User: How does this starting nanobody sit on its target, a putative Se/S carrier protein-like domain-containing protein from Clostridiaceae?

Target: MSLYILFPNHSNGMLMENILIENNIKYTISPTPRELSICCGISIIINKEDRQLVEELIEEESNLKIEGIHELKKKRKKFINI

Nanobody: QVQLQESGGGLVQAGGSLRLSCAASERLSDDGLWGWFRQAPGREREFLAQIYGGGDTTYYAESVKDRTTISRDNAKNTVYLEMNNLNADDTGIYFCAAVPAIGYDLVNQGWYWGQGTQVTVSS

Backbone model:
Amino acid sequence: MSLYILFPNHSNGMLMENILIENNIKYTISPTPRELSICCGISIIINKEDRQLVEELIEEESNLKIEGIHELKKKRKKFINI
Amino acid sequence: QVQLQESGGGLVQAGGSLRLSCAASERLSDDGLWGWFRQAPGREREFLAQIYGGGDTTYYAESVKDRTTISRDNAKNTVYLEMNNLNADDTGIYFCAAVPAIGYDLVNQGWYWGQGTQVTVSS
């Protein structure tokens, strides 16, 4: 199971990426899944096991804003009109 | 080691147009993600546009979307940025970026960055 971190803009995504790197937390940049219909076109995927640590890091960083953290099953489908 | 190389920068007249290209050293996945960013002196790097997936899904920063186009040519491993109606605020270093493969395992795959190309808008 993977968690998707969503952002209001790319600047917050880049700030989150730096935080994850500095704390040696595994992540991947991914386009935001269509079912999460958020204005920013990118998201960050992390392991479910890192959720609590990441939430603490988000709260510690006063300049970071997120739109939310969502749990999704791994996606294999192409982008199509559903 | 994907390496990205921007070209097409330089001096541009105000009101003019910018066309940049960025070539990757190897083919990206069809669902790979390309982006263009820029950085003005003394400012943080700013997102401009992204394109991804086999359907060429695009997303633009609100501040530039009415005058900016991102496109790509997968056969050439190249992404393009076109921006019209330039002004002095568009001066800066323009960076190509990519996430070469949208991973299904978490392998610390963030943005790979080009070296950047300087764009200077004269009045």
């Amino acid at each position: 199971m993977s968690l998707y971190i969503l952002f209001p803009n790319h600047s917050n995504g880049m700030l989150m990426e730096n935080i994850l790197i500095e704390n040696n937390i595994k992540y991947t940049i991914s386009p935001t899944p269509r079912e999460l219909s958020i204005c920013c076109g990118i998201s960050i995927i992390i392991n479910k096991e890192d959720r609590q640590l990441v939430e603490e890091l988000i709260e510690e960083e006063s300049n970071l804003k997120i739109e939310g953290i969502h749990e999704l099953k791994k996606k294999r489908k192409k982008f199509i009109n559903i | 080691q994907v390496q990205l190389q921007e070209s097409g920068g330089g001096l541009v007249q105000a009101g003019g147009s910018l066309r940049l290209s960025c070539a990757a050293s190897e083919r990206l996945s069809d669902d790979g993600l390309w982006g263009w960013f820029r950085q003005a002196p003394g400012r943080e790097r700013e997102f401009l546009a992204q394109i991804y997936g086999g359907g060429d899904t695009t997303y633009y920063a609100e501040s530039v979307k009415d005058r900016t186009t991102i496109s790509r040519d997968n056969a050439k491993n190249t992404v393009y940025l076109e921006m019209n109606n330039l002004n002095a605020d568009d001066t800066g270093i323009y960076f190509c970026a990519a996430v070469p493969a949208i991973g299904y395992d978490l392998v610390n795959q963030g943005w790979y960055w080009g070296q950047g190309t300087q764009v200077t808008v004269s009045s």

Model: The structures here are computed, so every effect on binding is a prediction, not a measurement. Numbering is sequential along each chain.

The binder's CDR3 runs along a target strand, with N108 and Q109 pairing backbone to backbone with target Y27 and I29. Binder L106 rests against target Y27, I45, I46 and N47. CDR2 and the framework cover the target's helical H10 and M14 and its loop from C39 to G41.

User: What does Q50→Y do in CDR2?

Model: Q50 hydrogen-bonds to target H10 and the backbone of G41, against which it also packs. The mutation is predicted to be severely damaging. No reliable pose emerges, perhaps because a rigid ring cannot fit where the slender amide bridges those residues.

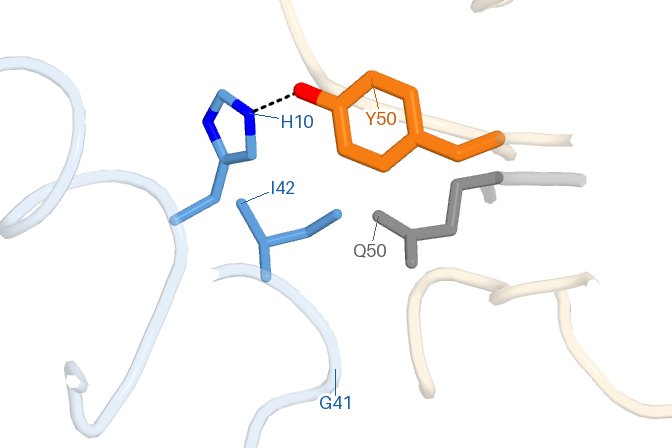
Q50→Y near target H10, G41 and I42, with the old side chain gray, the new one orange and target residues blue. The close-ups each come from a single predicted structure, whose polar contacts are dashed; the text goes by what most predictions agree on, which may be fewer bonds.

User: And L33→Y in CDR1?

Model: L33 only grazes target I29 and I42. Tyrosine is predicted to be plainly damaging. The binder's placement becomes uncertain, so crowding by the ring is only a guess.

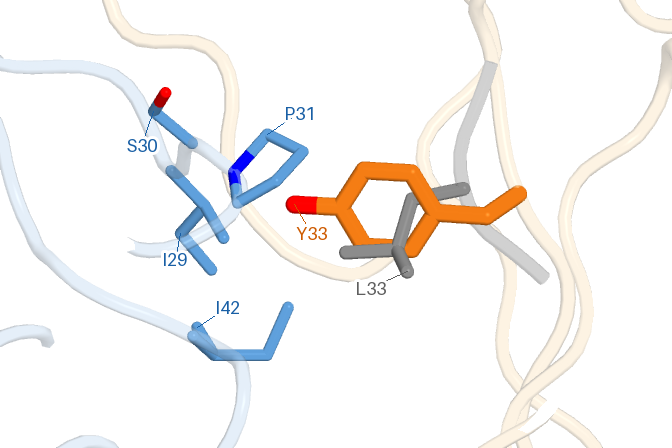
L33→Y beside target I29, P31 and I42.

User: What about G110→F in CDR3?

Model: G110 lightly brushes target E17, Y27 and I29. This design is predicted to suffer severe damage. It has no dependable pose; there may be little room for a side chain beside the paired backbones.

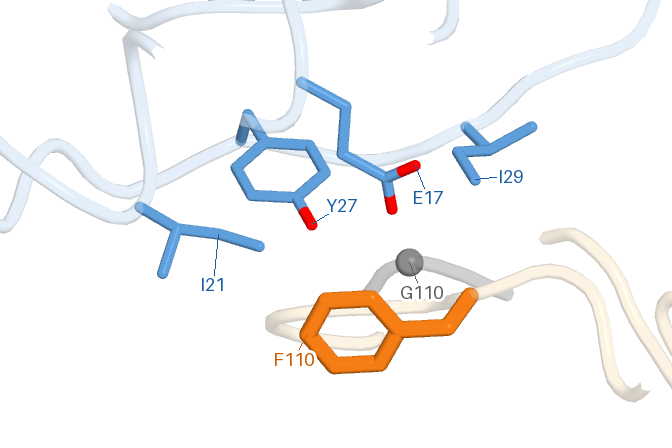
G110→F among target E17, I21, Y27 and I29.

User: How does Y52→G fare?

Model: This CDR2 tyrosine lies against target P31 and F79. Its removal is predicted to be tolerated, with no real change, so the starting design remains the current lead. Glycine makes no lasting contact and CDR2 loses some other packing, while binder Y104 gains target K75. The ring seems dispensable in this pose.

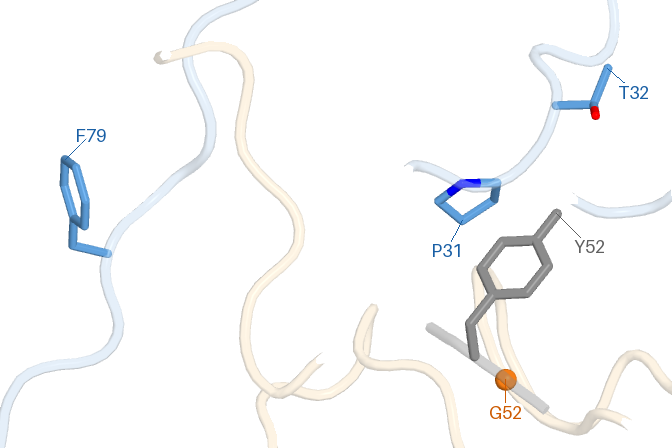
Y52→G near target P31, T32 and F79.

User: And Y104→L?

Model: In CDR3, Y104 packs against target R76 and hydrogen-bonds through its backbone to K74. Leucine is predicted to be tolerated, though with no gain to carry forward. It leans on K74, suggesting that either side chain can rest on the hydrocarbon stems of these basic residues.

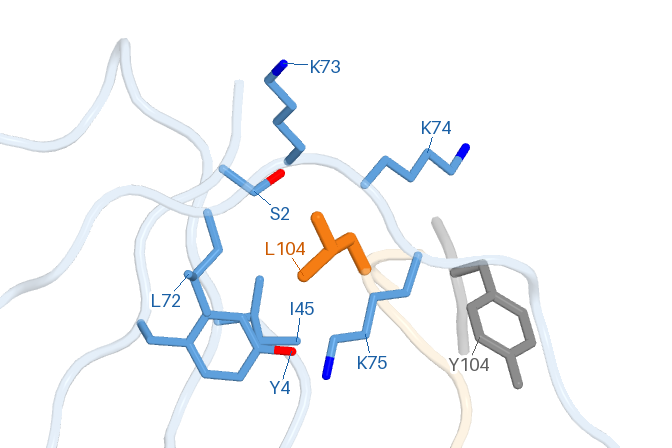
Y104→L near target S2, Y4, K74 and K75.

User: What happens with L33→R?

Model: Arginine replaces the leucine that skims target I29 and I42, and is predicted to be highly damaging. No trustworthy pose results. A long, charged side chain probably suits these nonpolar neighbors poorly.

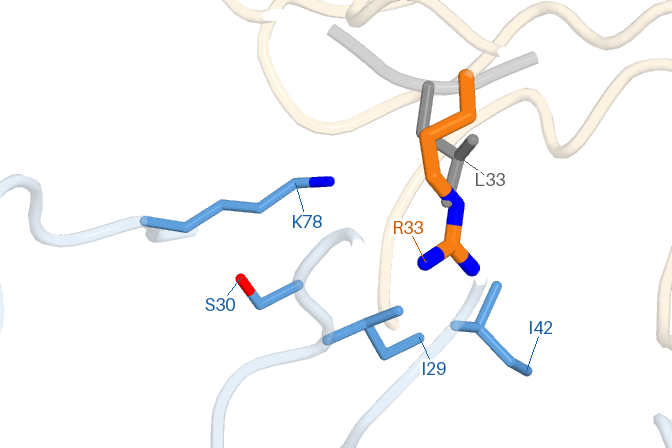
L33→R near target I29, S30, I42 and K78.

User: What about G103→S?

Model: This CDR3 glycine makes only glancing contact with target T28. Serine is predicted to be clearly advantageous, and this design becomes the current lead. S103 forms backbone hydrogen bonds with target Y4 and S30, and the pose shifts. In CDR1, D31 gains a salt bridge and D30 a backbone hydrogen bond to target R34, while V99 in CDR3 reaches target P31. Some contacts go, including Q50's bond to target G41. Serine may steady the loop in a shape that supports this arrangement.

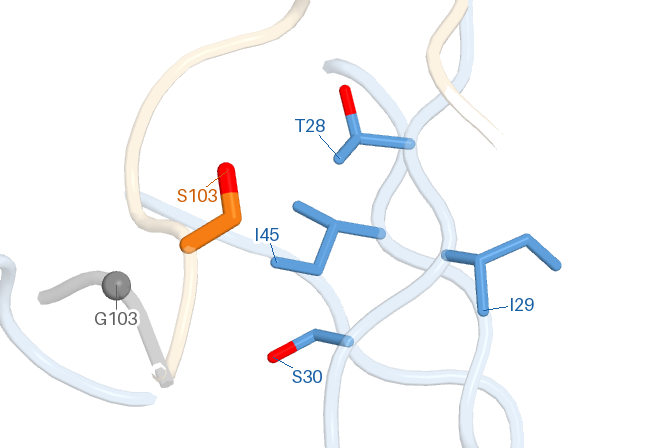
G103→S near target T28, I29, S30 and I45, with the old binder laid onto the new pose.

User: From there, what does D31→F do?

Model: D31 makes the salt bridge to target R34. Replacing it is predicted to be plainly damaging. The pose becomes unreliable, plausibly because phenylalanine offers the arginine no opposite charge.

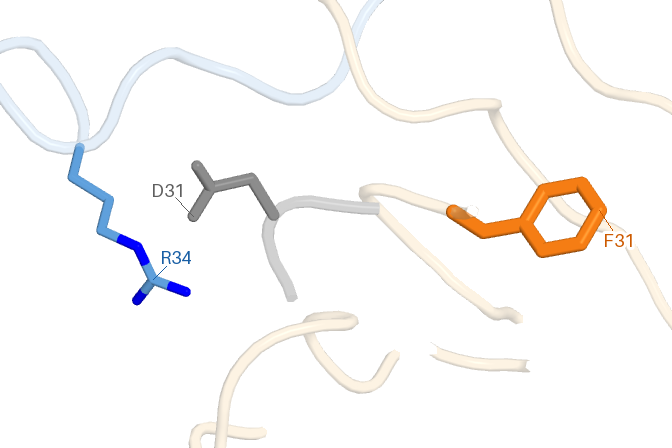
D31→F near target R34, with the variant laid onto the earlier design's pose.

User: And L33→V?

Model: In the current lead, L33 packs against target P31. The prediction is that valine is clearly advantageous, so it joins S103 in the current lead. V33 keeps that contact, and Q50 regains its hydrogen bond to the backbone of target G41. A compact nonpolar residue may let the surfaces settle together, consistent with the results for tyrosine and arginine in the earlier pose.

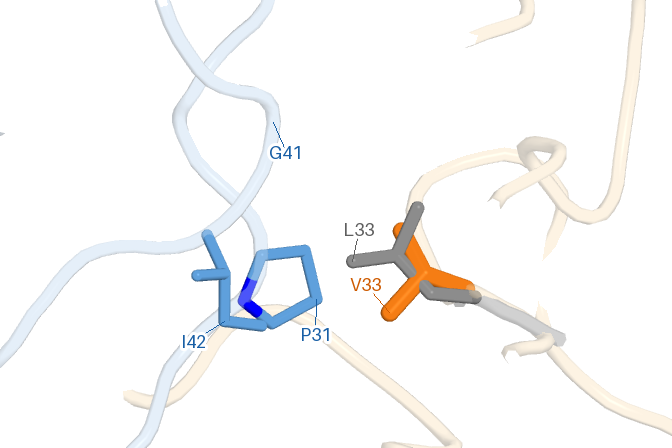
L33→V beside target P31, G41 and I42.

User: How about V99→T?

Model: V99 sits against target I29 and P31. Threonine is predicted to be severely damaging. It keeps I29 but loses P31, and binder S103 loses its bonds to target Y4 and S30. The two side chains have similar shapes, so the likely cost is placing a hydroxyl in a nonpolar patch.

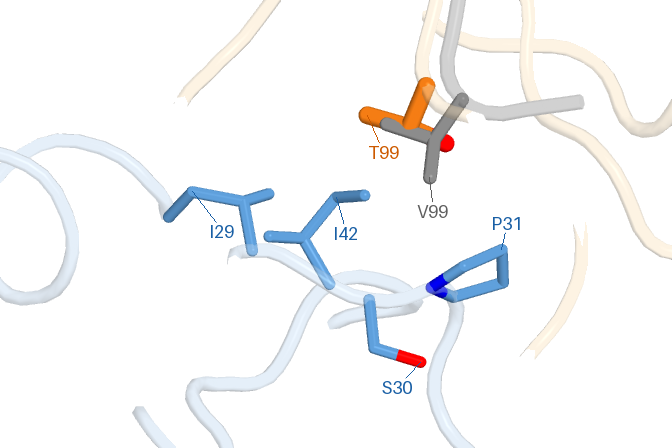
V99→T near target I29, S30, P31 and I42.

User: What comes of Q109→V?

Model: Q109 pairs its backbone with that of target I29. The mutation is predicted to be very damaging. Valine keeps the pairing and adds a backbone hydrogen bond with target T28, yet binder D30, D31 and Y52 all lose their contacts with target R34. The local contacts do not explain that distant loss.

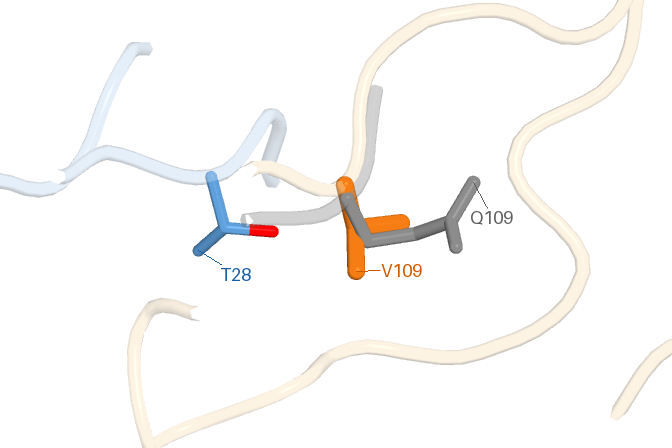
Q109→V beside target T28.

User: And G110→I?

Model: G110 now just skims target E17 and I29. Isoleucine is predicted to be severely damaging. As with phenylalanine, no convincing pose appears, suggesting that this position needs glycine's small size or backbone freedom.

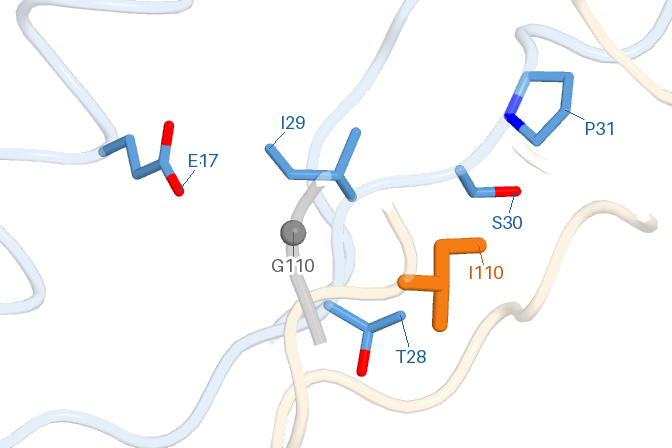
G110→I near target E17, T28 and I29, with the variant laid onto the earlier design's pose.

User: What does L106→I do?

Model: L106 nestles against target Y27, I45, I46 and N47. This swap is predicted to be clearly advantageous and is carried into the current lead. Isoleucine keeps those contacts and adds target K26. Nearby, binder Y104 and N108 gain backbone hydrogen bonds with target S2 and T28, respectively, and framework F37 returns to target M14. Branching closer to the backbone may fit this hydrophobic patch better.

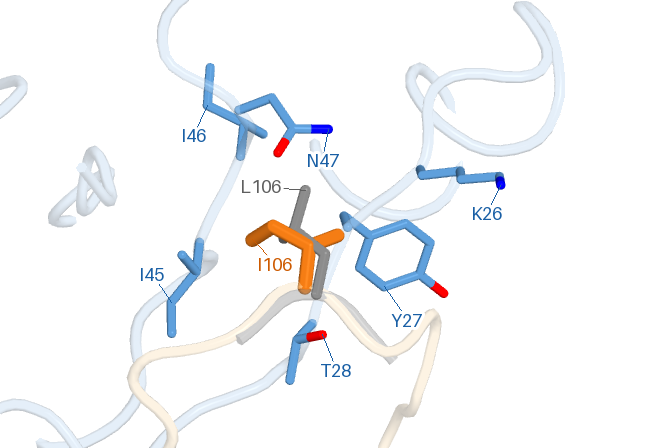
L106→I among target K26, Y27, I45, I46 and N47.

User: And I106→G?

Model: I106 covers that patch from target K26 and Y27 to I45, I46 and N47. Severe damage is predicted when it goes. Glycine has no persistent contact, binder I102 leaves target P31 and P33, and S103 loses its bond to target Y4. The side chain at 106 probably anchors much of CDR3.

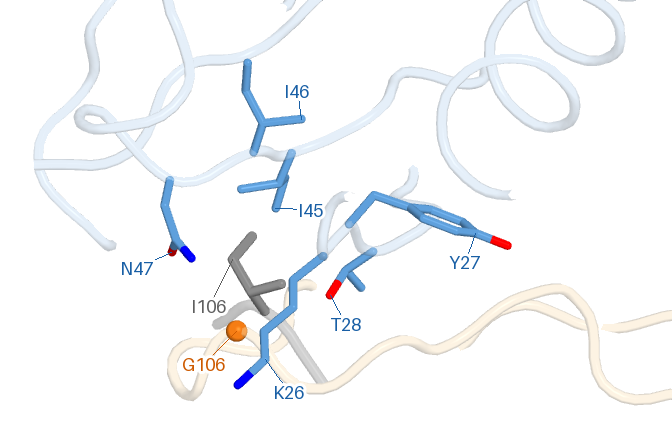
I106→G among target K26, Y27, I45, I46 and N47.

User: What about T57→Y in CDR2?

Model: T57 has only marginal contact with target R34. Tyrosine is predicted to be strongly damaging. It packs against R34 and hydrogen-bonds to it, but binder D30 and D31 lose their hold on that arginine, and Q50 loses its bond to target G41. The ring may compete for R34, displacing better interactions than it supplies.

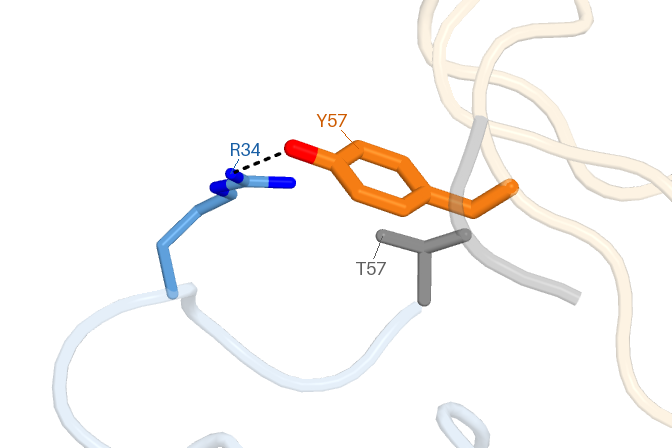
T57→Y beside target R34.

User: How does D31→F fare in the current lead?

Model: D31 still forms its salt bridge with target R34. Here the mutation is predicted to be severely damaging. Phenylalanine finds no stable contact, and binder D30 and Y52 also let go of R34, suggesting that the charge pair organizes its neighbors.

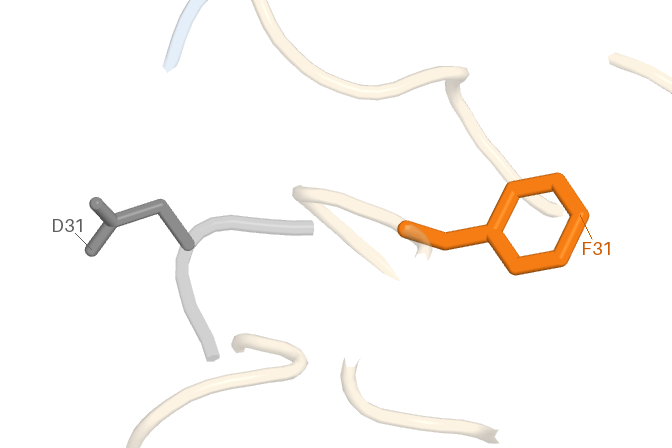
D31→F, with the old binder laid onto the new pose and no target residue close enough to be drawn.

User: Which design comes out best, and what does this target want?

Model: The best combines G103→S, L33→V and L106→I. It is predicted to be far better than the start, with moderate confidence in its modeled interface.

Final sequence: QVQLQESGGGLVQAGGSLRLSCAASERLSDDGVWGWFRQAPGREREFLAQIYGGGDTTYYAESVKDRTTISRDNAKNTVYLEMNNLNADDTGIYFCAAVPAISYDIVNQGWYWGQGTQVTVSS

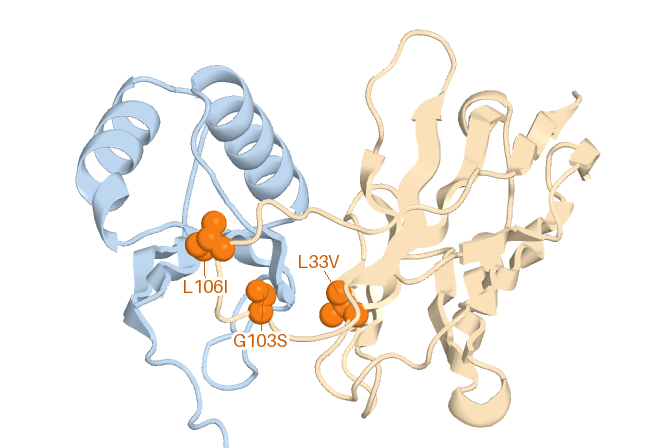
The whole final complex, with the target pale blue, the binder pale orange and side chains that differ from the start as orange spheres.

The predictions favor a CDR3 whose N108 and Q109 pair with the backbone of target Y27 and I29, supported by branched nonpolar side chains. These are isoleucine at binder 106 against target Y27, I45 and I46, valine at 99 against I29 and P31, and CDR1's compact valine at 33 against P31. They also favor specific polar partners: serine at binder 103 near target Y4 and S30, aspartate at 31 for R34, and glutamine at 50 for H10 and G41.

Binder positions 52 and 104 look more forgiving, though they are varied only in the starting pose. The predictions argue against bulk at 110, long or aromatic residues at 33, and rings at 31, 50 or 57. They also disfavor a hydroxyl at 99, valine at 109 and glycine at 106. New contacts appear to be a poor trade when they cost the salt bridge to target R34.